Side-chain substitutions in a minibinder for gamma-glutamylcyclotransferase

The target was a bacterial gamma-glutamylcyclotransferase.

Target sequence: MSRKLYIAYGSNLSVEQMAFRCPEAKIVGKAILKDWKLVFRTHADIEPCEGSTVPVLVWEINALDERNLDRYEGYPFYYIKKNLEVTFTDTDEKVSAMVYVMTKGRKASVPPTKHYYDIIAEGYDRFGFDKAVLEKALKEVAG

Starting binder sequence: SQKARKKFLENVADWLLDYYEENKGKFVGGKTPSSLTETYIKVNELLDDDVVVTEKDLDEIKEDLRKLAEEIGEDYEEIMAKVQ

This is the structural model for those sequences.
């Protein structure tokens, strides 16, 4: 079964959620996505933004895991796939990996529920990510 | 113009998503039609900020829409009237 790298920036920073959704997934490492920013449209999304960064977790997944992710993400109607370059924080090594980005057809800026936000925030705490990134994204939609 | 081409594609994406949302859970066999899925992916790829949309791209989308409309029992001309 072929395996690929997958970038998580939202609720799939939850190790517990990923263990349920993608039983064969393995953490590869912590990384940074350069020239993108985290935003909220009810759920987490990313968009191009020169000079901004998003802290991310890189997973290795198999084809069954990816099929499960496609169902949870609502691919292709709510999220589509891109291949983006990320830089591992511990090695400075760069890799190309798959990531879900919300579709162009529904891009309303809407705050997340507290529960959804707290799942991501716990992931940030677990992996030592800078919560200022998360707080900025929330502030931009909370007004 | 690129702006006009992208606006057409945005309208198509909106129509396809609205159709999907209205009909999800009602598709025959419990599966979203592959033509709907494939057309939506294509349209979203063309809407990427870095993509320059050609007239050939638009012609392909229009043909994909014609085939999709026939498959799902919708009127192609009515779709075009809404998205143009």
């Amino acid at each position: 079964m072929s395996r690929k790298l997958y970038i998580a920036y939202g609720s799939n920073l939850s190790v517990e959620q990923m263990a349920f959704r993608c039983p064969e997934a393995k953490i590869v490492g912590k990384a940074i996505l350069k020239d993108w920013k985290l935003v909220f449209r009810t759920h987490a999304d990313i968009e191009p933004c020169e000079g901004s960064t998003v802290p991310v977790l890189v997973w290795e997944i198999n084809a069954l895991d990816e099929r499960n992710l496609d169902r949870y993400e609502g691919y292709p109607f709510y999220y589509i796939k891109k291949n983006l370059e990320v830089t591992f924080t511990d090695t400075d090594e760069k890799v190309s990996a798959m990531v879900y980005v919300m579709t162009k057809g529904r891009k309303a800026s809407v705050p997340p529920t507290k529960h959804y936000y707290d799942i991501i925030a716990e992931g940030y705490d677990r992996f030592g990510f800078d919560k200022a990134v998360l707080e900025k994204a929330l502030k931009e939609v909370a007004g | 113009s690129q702006k006009a081409r992208k606006k057409f594609l945005e309208n198509v994406a909106d129509w396809l998503l609205d159709y999907y949302e209205e009909n999800k859970g009602k598709f025959v066999g419990g599966k979203t039609p592959s033509s709907l899925t494939e057309t939506y992916i294509k349209v979203n790829e063309l809407l990427d900020d870095d993509v320059v949309v050609t007239e050939k791209d638009l012609d392909e989308i229009k043909e994909d829409l014609r085939k999709l409309a026939e498959e799902i029992g919708e009127d192609y001309e009515e779709i075009m009237a809404k998205v143009q």

Every structure and outcome described here came from a computer prediction, and none was measured in a laboratory.

1. The binder with L36G was predicted to be a weaker hit than the starting design. Leu36, in the binder's second helix, had rested against target Phe77, and with glycine no reliable pose emerged. Glycine removes the nonpolar side chain and tends to loosen helices, so either effect may have contributed. The starting sequence remained the working design.

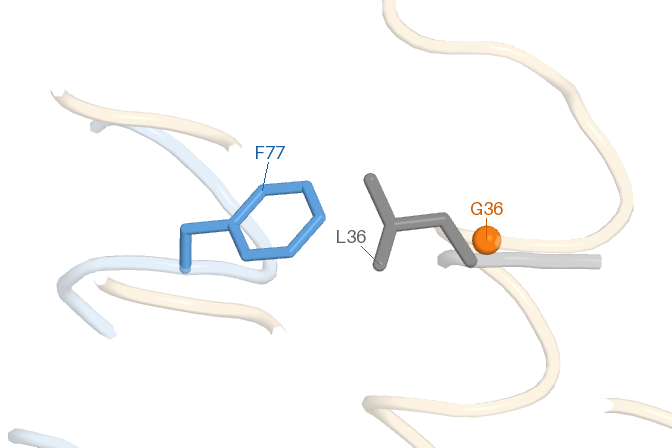
L36G beside target Phe77, with the old side chain in gray, the new residue in orange and the target in blue. The close-ups each come from a single predicted structure, whose polar contacts are dashed; the text counts only contacts that most of the models share.

2. The predicted outcome of L16M with T37S was improved engagement of the target. In helix 2, binder Thr37 had touched target Pro76, whereas the smaller serine reached both Pro76 and Phe77. Binder position 16, in helix 1, made no lasting target contact as either residue. Neither substitution could be credited alone, and both entered the working design.

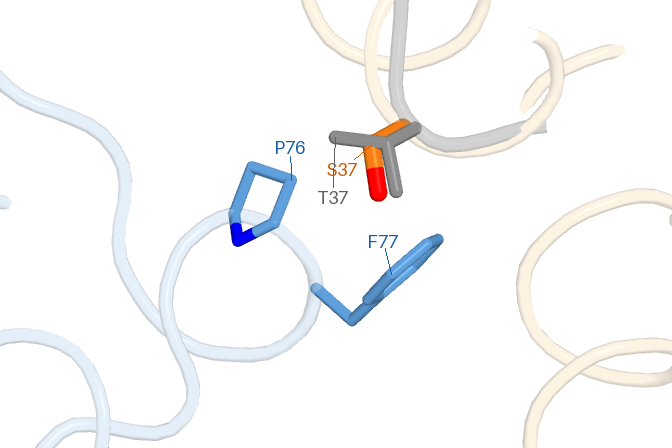
T37S beside target Pro76 and Phe77.

3. Together, Y20F and E21L greatly destabilized the modelled complex. In helix 1, binder Tyr20 had lain against target Phe77 and Tyr78, while binder Glu21 hydrogen-bonded to Tyr78 and formed a salt bridge with target Arg106. The candidate could not be placed with confidence and was dropped. Leucine can make neither polar interaction, a plausible cause, although Y20F may have shared the blame.

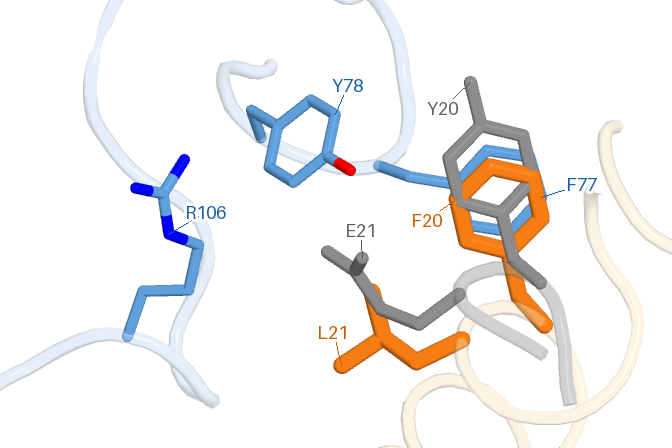
Y20F and E21L with target Phe77, Tyr78 and Arg106.

4. Pairing Y20F with K24I decreased the binder's predicted affinity. Binder Phe20 preserved the packing against target Phe77 and Tyr78, but isoleucine at loop position 24 lost the lysine's hydrogen bond to Tyr78. The cost may have come from that bond, from a branched nonpolar residue in the loop, or from the missing hydroxyl at position 20. Neither substitution was kept.

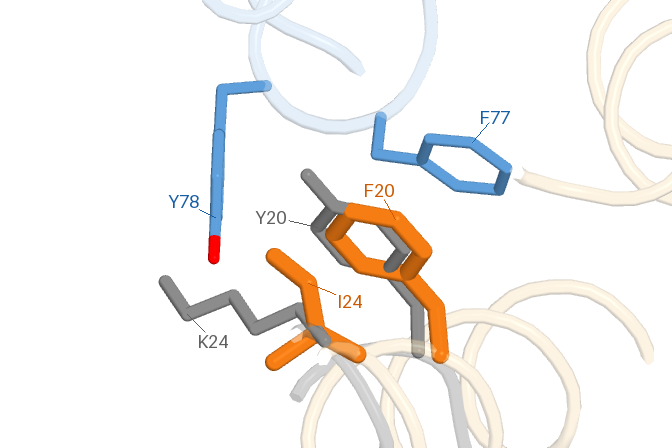
Y20F and K24I near target Phe77 and Tyr78.

5. The candidate carrying E21L and S37D was a weaker predicted hit than the working design. It had no dependable pose and was set aside. Leucine again removed the binder carboxylate that had engaged target Tyr78 and Arg106, while aspartate put a charge where binder Ser37 had met target Pro76 and Phe77. Burying a charge against nonpolar rings is usually costly, so either substitution could have hurt.

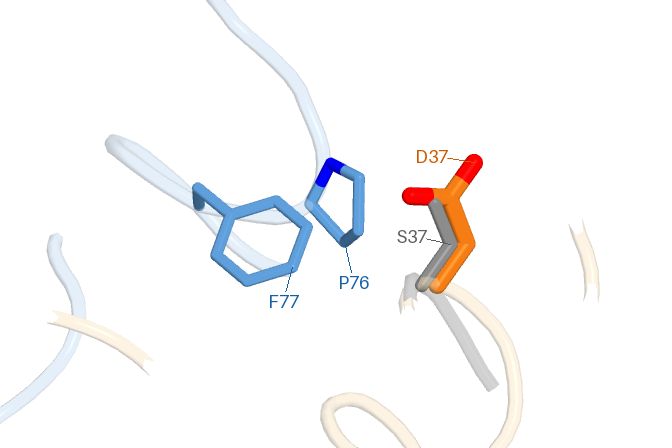
S37D next to target Pro76 and Phe77.

6. For L47D, the computed result was a loss of engagement. Binder Leu47, at the end of helix 2, had leaned on target Lys104, and aspartate made a backbone hydrogen bond there instead. Binder Asp49 gained a salt bridge to the same lysine, but binder Asn44 lost its hydrogen bond to the lysine's backbone. The new polar contacts apparently did not repay those losses, and leucine stayed.

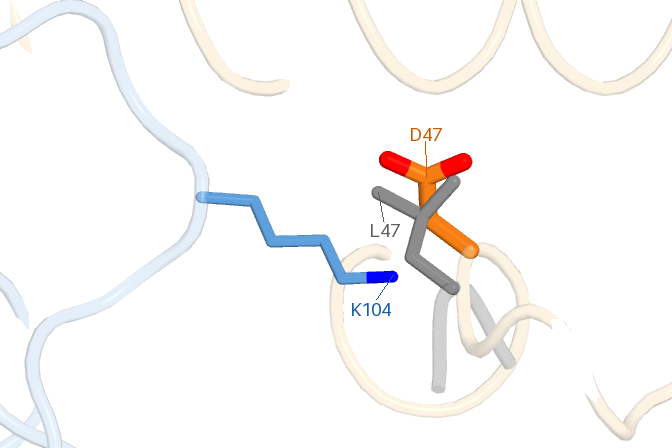
L47D alongside target Lys104.

7. Introducing L17M and K24S left the predicted stability of the complex about unchanged. In helix 1, binder Met17 retained leucine's contacts with target Phe77 and Tyr78 but not Arg106. Binder Ser24 lacked the hydrogen bond to Tyr78, and binder Ser37 slipped off Phe77. These contacts, including the bond from Lys24, thus appeared dispensable in this setting. The working design stood.

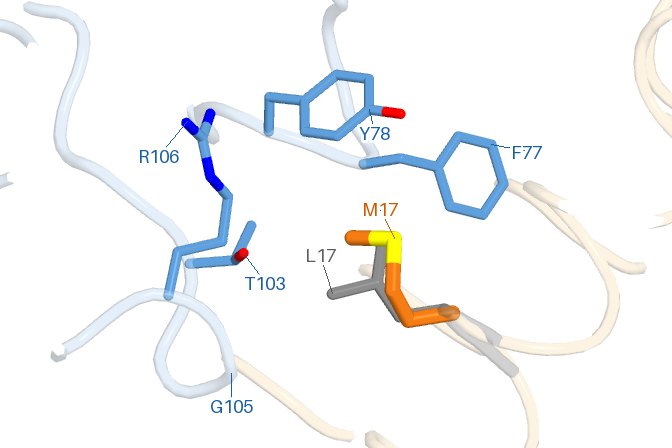
L17M among target residues including Phe77, Tyr78 and Arg106.

8. Within the binder, L17F and E60K increased the expected affinity for the target. Binder Phe17 met target Phe77, Tyr78 and Arg106, as leucine had, while position 60 in helix 3 had no steady contact before or after. A broad aromatic ring may fit better against two other rings and arginine's flat charged group, though an indirect effect of E60K remained possible. Both were carried forward.

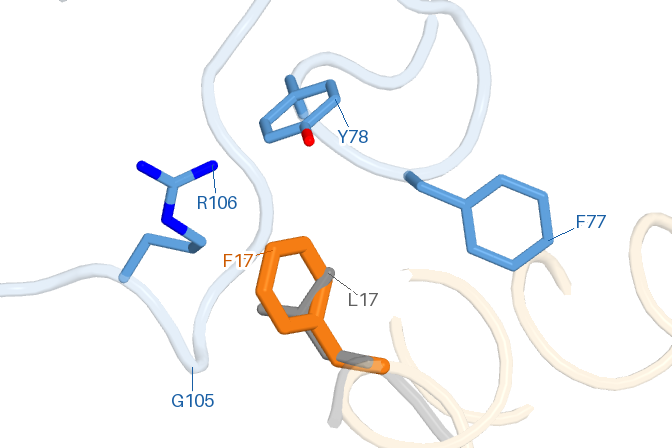
L17F with target Phe77, Tyr78, Gly105 and Arg106.

9. The binder with N44Q was predicted to be a much stronger hit than the working design. In helix 2, binder Asn44 had contacted target Ile80 and Thr103 and hydrogen-bonded to the backbone of Lys104. Glutamine kept all of this and also packed against Lys104, which gained a salt bridge from binder Asp49. The extra methylene probably added packing while leaving the amide able to bond. Gln44 joined the working design.

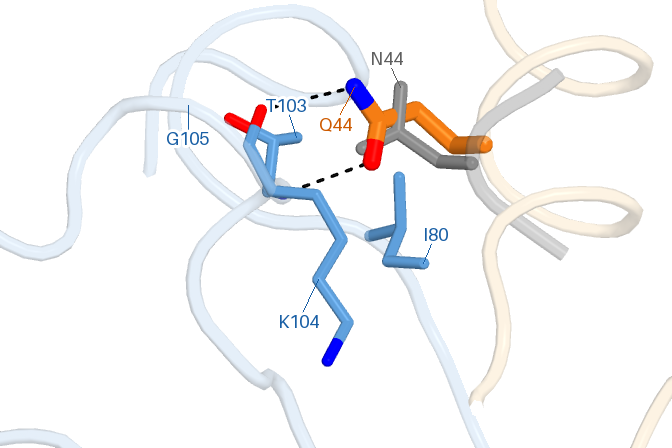
N44Q amid target Ile80, Thr103, Lys104 and Gly105.

10. The modelled effect of F17L with T32V was poorer engagement. Binder Leu17 only grazed target Phe77 and Tyr78 and no longer reached Arg106, although binder Tyr20 picked up contact with Tyr78. Valine at loop position 32 touched Phe77 as threonine had. The missing ring seemed the likelier cause, and the candidate was discarded.

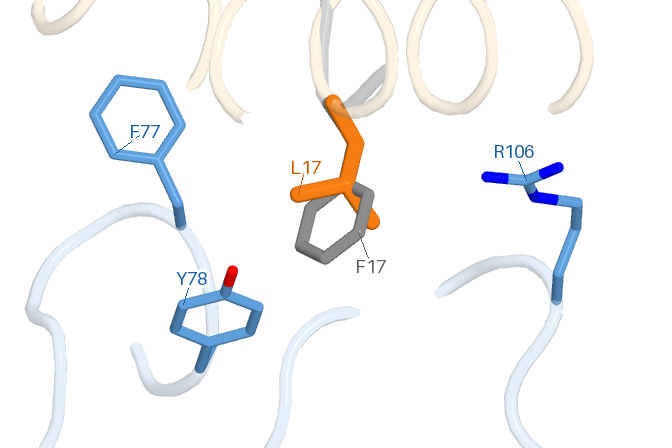
F17L facing target Phe77, Tyr78 and Arg106.

11. Combining D14S with F17L destabilized the predicted complex. In helix 1, binder Asp14 had merely brushed target Gly105, and serine made no steady contact. Binder Leu17 held target Phe77 but lost Tyr78 and Arg106, while binder Tyr20 again gained contact with Tyr78. A second loss involving F17L strengthened the case for phenylalanine without isolating it. Neither substitution was adopted.

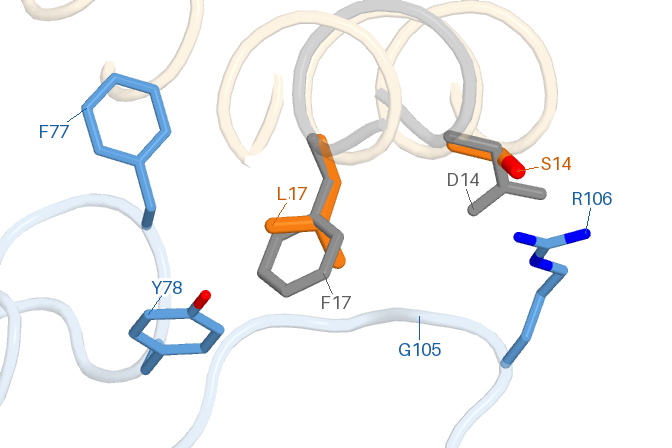
F17L and D14S with target Phe77, Tyr78, Gly105 and Arg106.

12. The G29D and Y76F substitutions did not appreciably alter predicted affinity. Neither binder position, 29 in a loop or 76 in helix 4, had a lasting target contact before or after. Binder Tyr40 gained a hydrogen bond to target Arg106, with no evident benefit. The working design was retained.

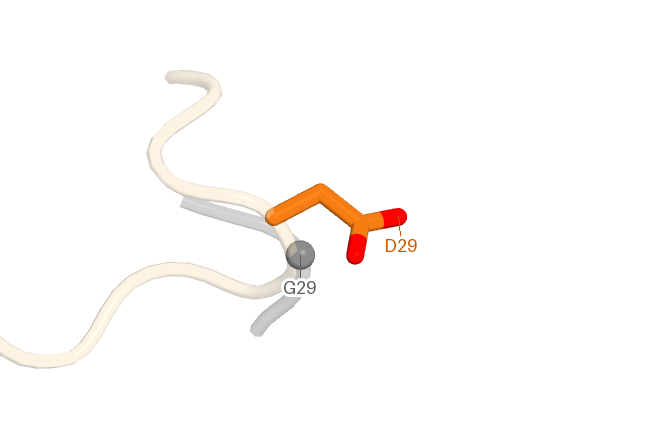
G29D, with no target residue near enough to be drawn.

13. With S37T, the binder was a comparable hit to the working design in the prediction. Binder Ser37 by now touched only target Pro76, and threonine touched Phe77 as well. Either small side chain seemed to suit this site, which cautioned against crediting serine alone for the second candidate's gain. Serine stayed.

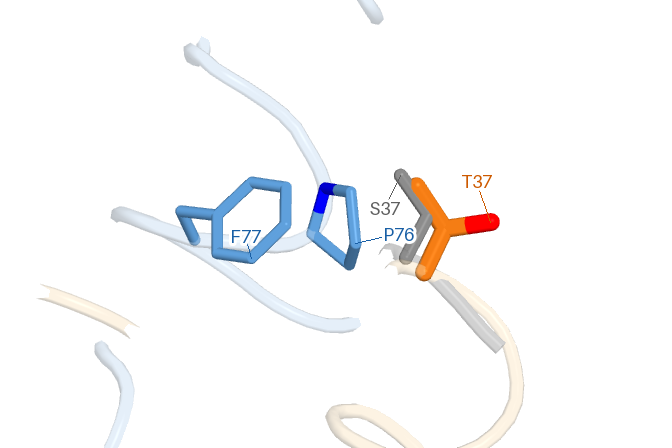
S37T beside target Pro76 and Phe77.

14. The outcome of Y40F with D49E was essentially no change in computed engagement. In helix 2, binder Phe40 still sat against target Pro76, Phe77 and Thr103, but lacked tyrosine's hydrogen bond to the Phe77 backbone. In the following loop, binder Glu49 lost aspartate's salt bridge and only skimmed target Lys104 and Pro48. Neither polar interaction appeared essential, and the pair was not taken up.

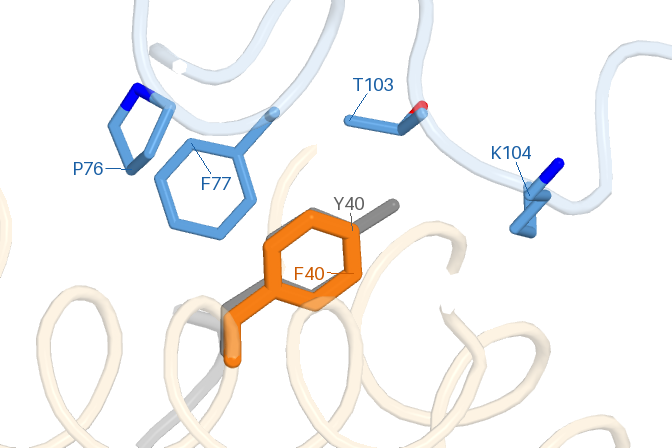
Y40F with target Pro76, Phe77, Thr103 and Lys104.

15. On its own, Y40T left the modelled complex about as stable as before. Binder Thr40 kept contact with target Pro76 and Phe77 while giving up Thr103 and the backbone hydrogen bond. Covering those two loop residues may have been enough, even without an aromatic ring. The working design kept tyrosine.

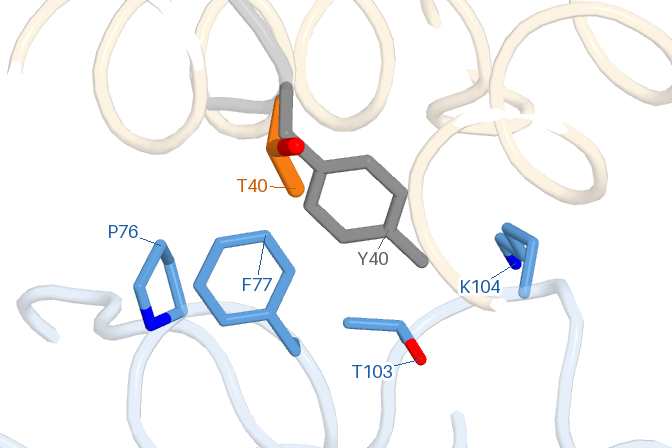
Y40T near target Pro76, Phe77, Thr103 and Lys104.

16. Making F17R and D48R together sharply decreased the binder's expected affinity. No trustworthy pose remained, and the candidate was rejected. Binder Phe17 had nestled against target Phe77, Tyr78 and Arg106, and the binder's loop residue Asp48 had paired with target Lys82. Each arginine would bring a positive charge near another, so repulsion at either site was plausible, as was the loss of aromatic packing.

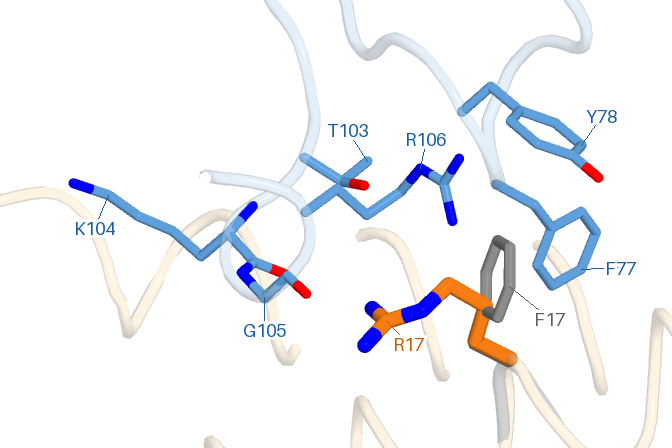
F17R laid onto the earlier design's pose, with target residues including Phe77, Tyr78 and Arg106.

17. The binder with L36S and L47W was a far weaker predicted hit than the working design. The pose shifted, and although binder Ser36 still touched target Phe77, binder Trp47 lost leucine's contact with target Lys104 and found no steady replacement. Serine offers little nonpolar surface and tryptophan may have been too bulky, but their effects could not be separated. Both leucines were retained.

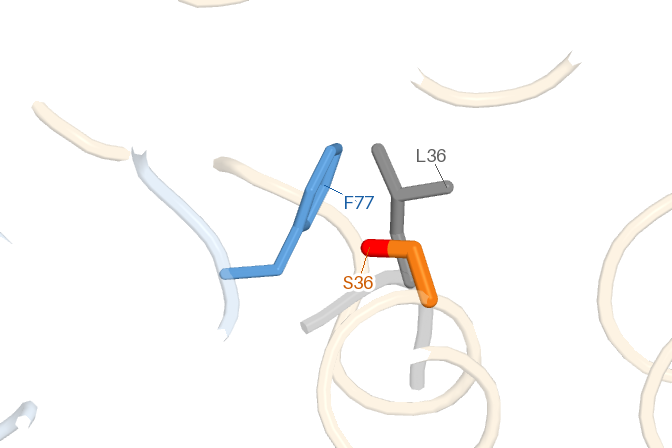
L36S beside target Phe77, with the old binder laid onto the new pose.

The best design overall was the ninth candidate, which carried L16M, L17F, T37S, N44Q and E60K. It was predicted to bind far better than the starting design, and its interface was modelled with confidence.

Final binder sequence: SQKARKKFLENVADWMFDYYEENKGKFVGGKTPSSLSETYIKVQELLDDDVVVTEKDLDKIKEDLRKLAEEIGEDYEEIMAKVQ

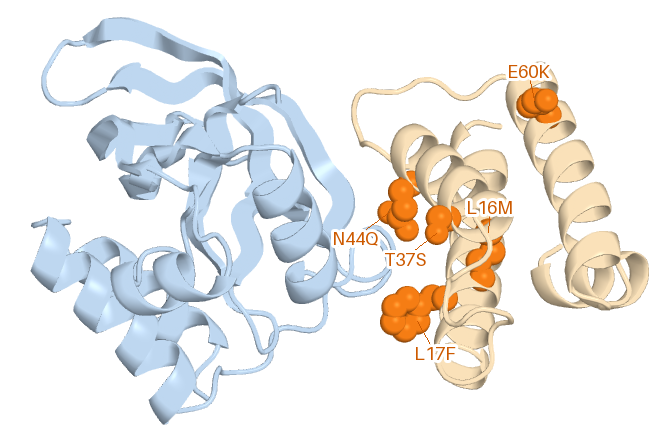
The whole final complex, with the target in pale blue, the binder in pale orange and side chains that differ from the start as orange spheres.

The predictions favored a binder whose first two helices covered two target loop segments, Tyr75 to Tyr78 and Thr103 to Arg106. The clearest preference was for glutamine at binder position 44, packing against target Ile80, Thr103 and Lys104 and hydrogen-bonding to the Lys104 backbone. Leucine was favored at binder positions 36 and 47, against target Phe77 and Lys104 respectively. Evidence from paired substitutions also supported phenylalanine at binder position 17, glutamate at 21 for bonding to target Tyr78 and, more tentatively, aspartate at 48 opposite target Lys82. Binder position 37 accepted serine or threonine, and position 40 accepted tyrosine, phenylalanine or threonine.

The predictions disfavored glycine at binder position 36 and aspartate at 47. With less certainty about individual causes, they also argued against serine at 36, tryptophan at 47, aspartate at 37, arginine at 17 or 48, and making the binder's polar patch at 20, 21 and 24 more hydrophobic.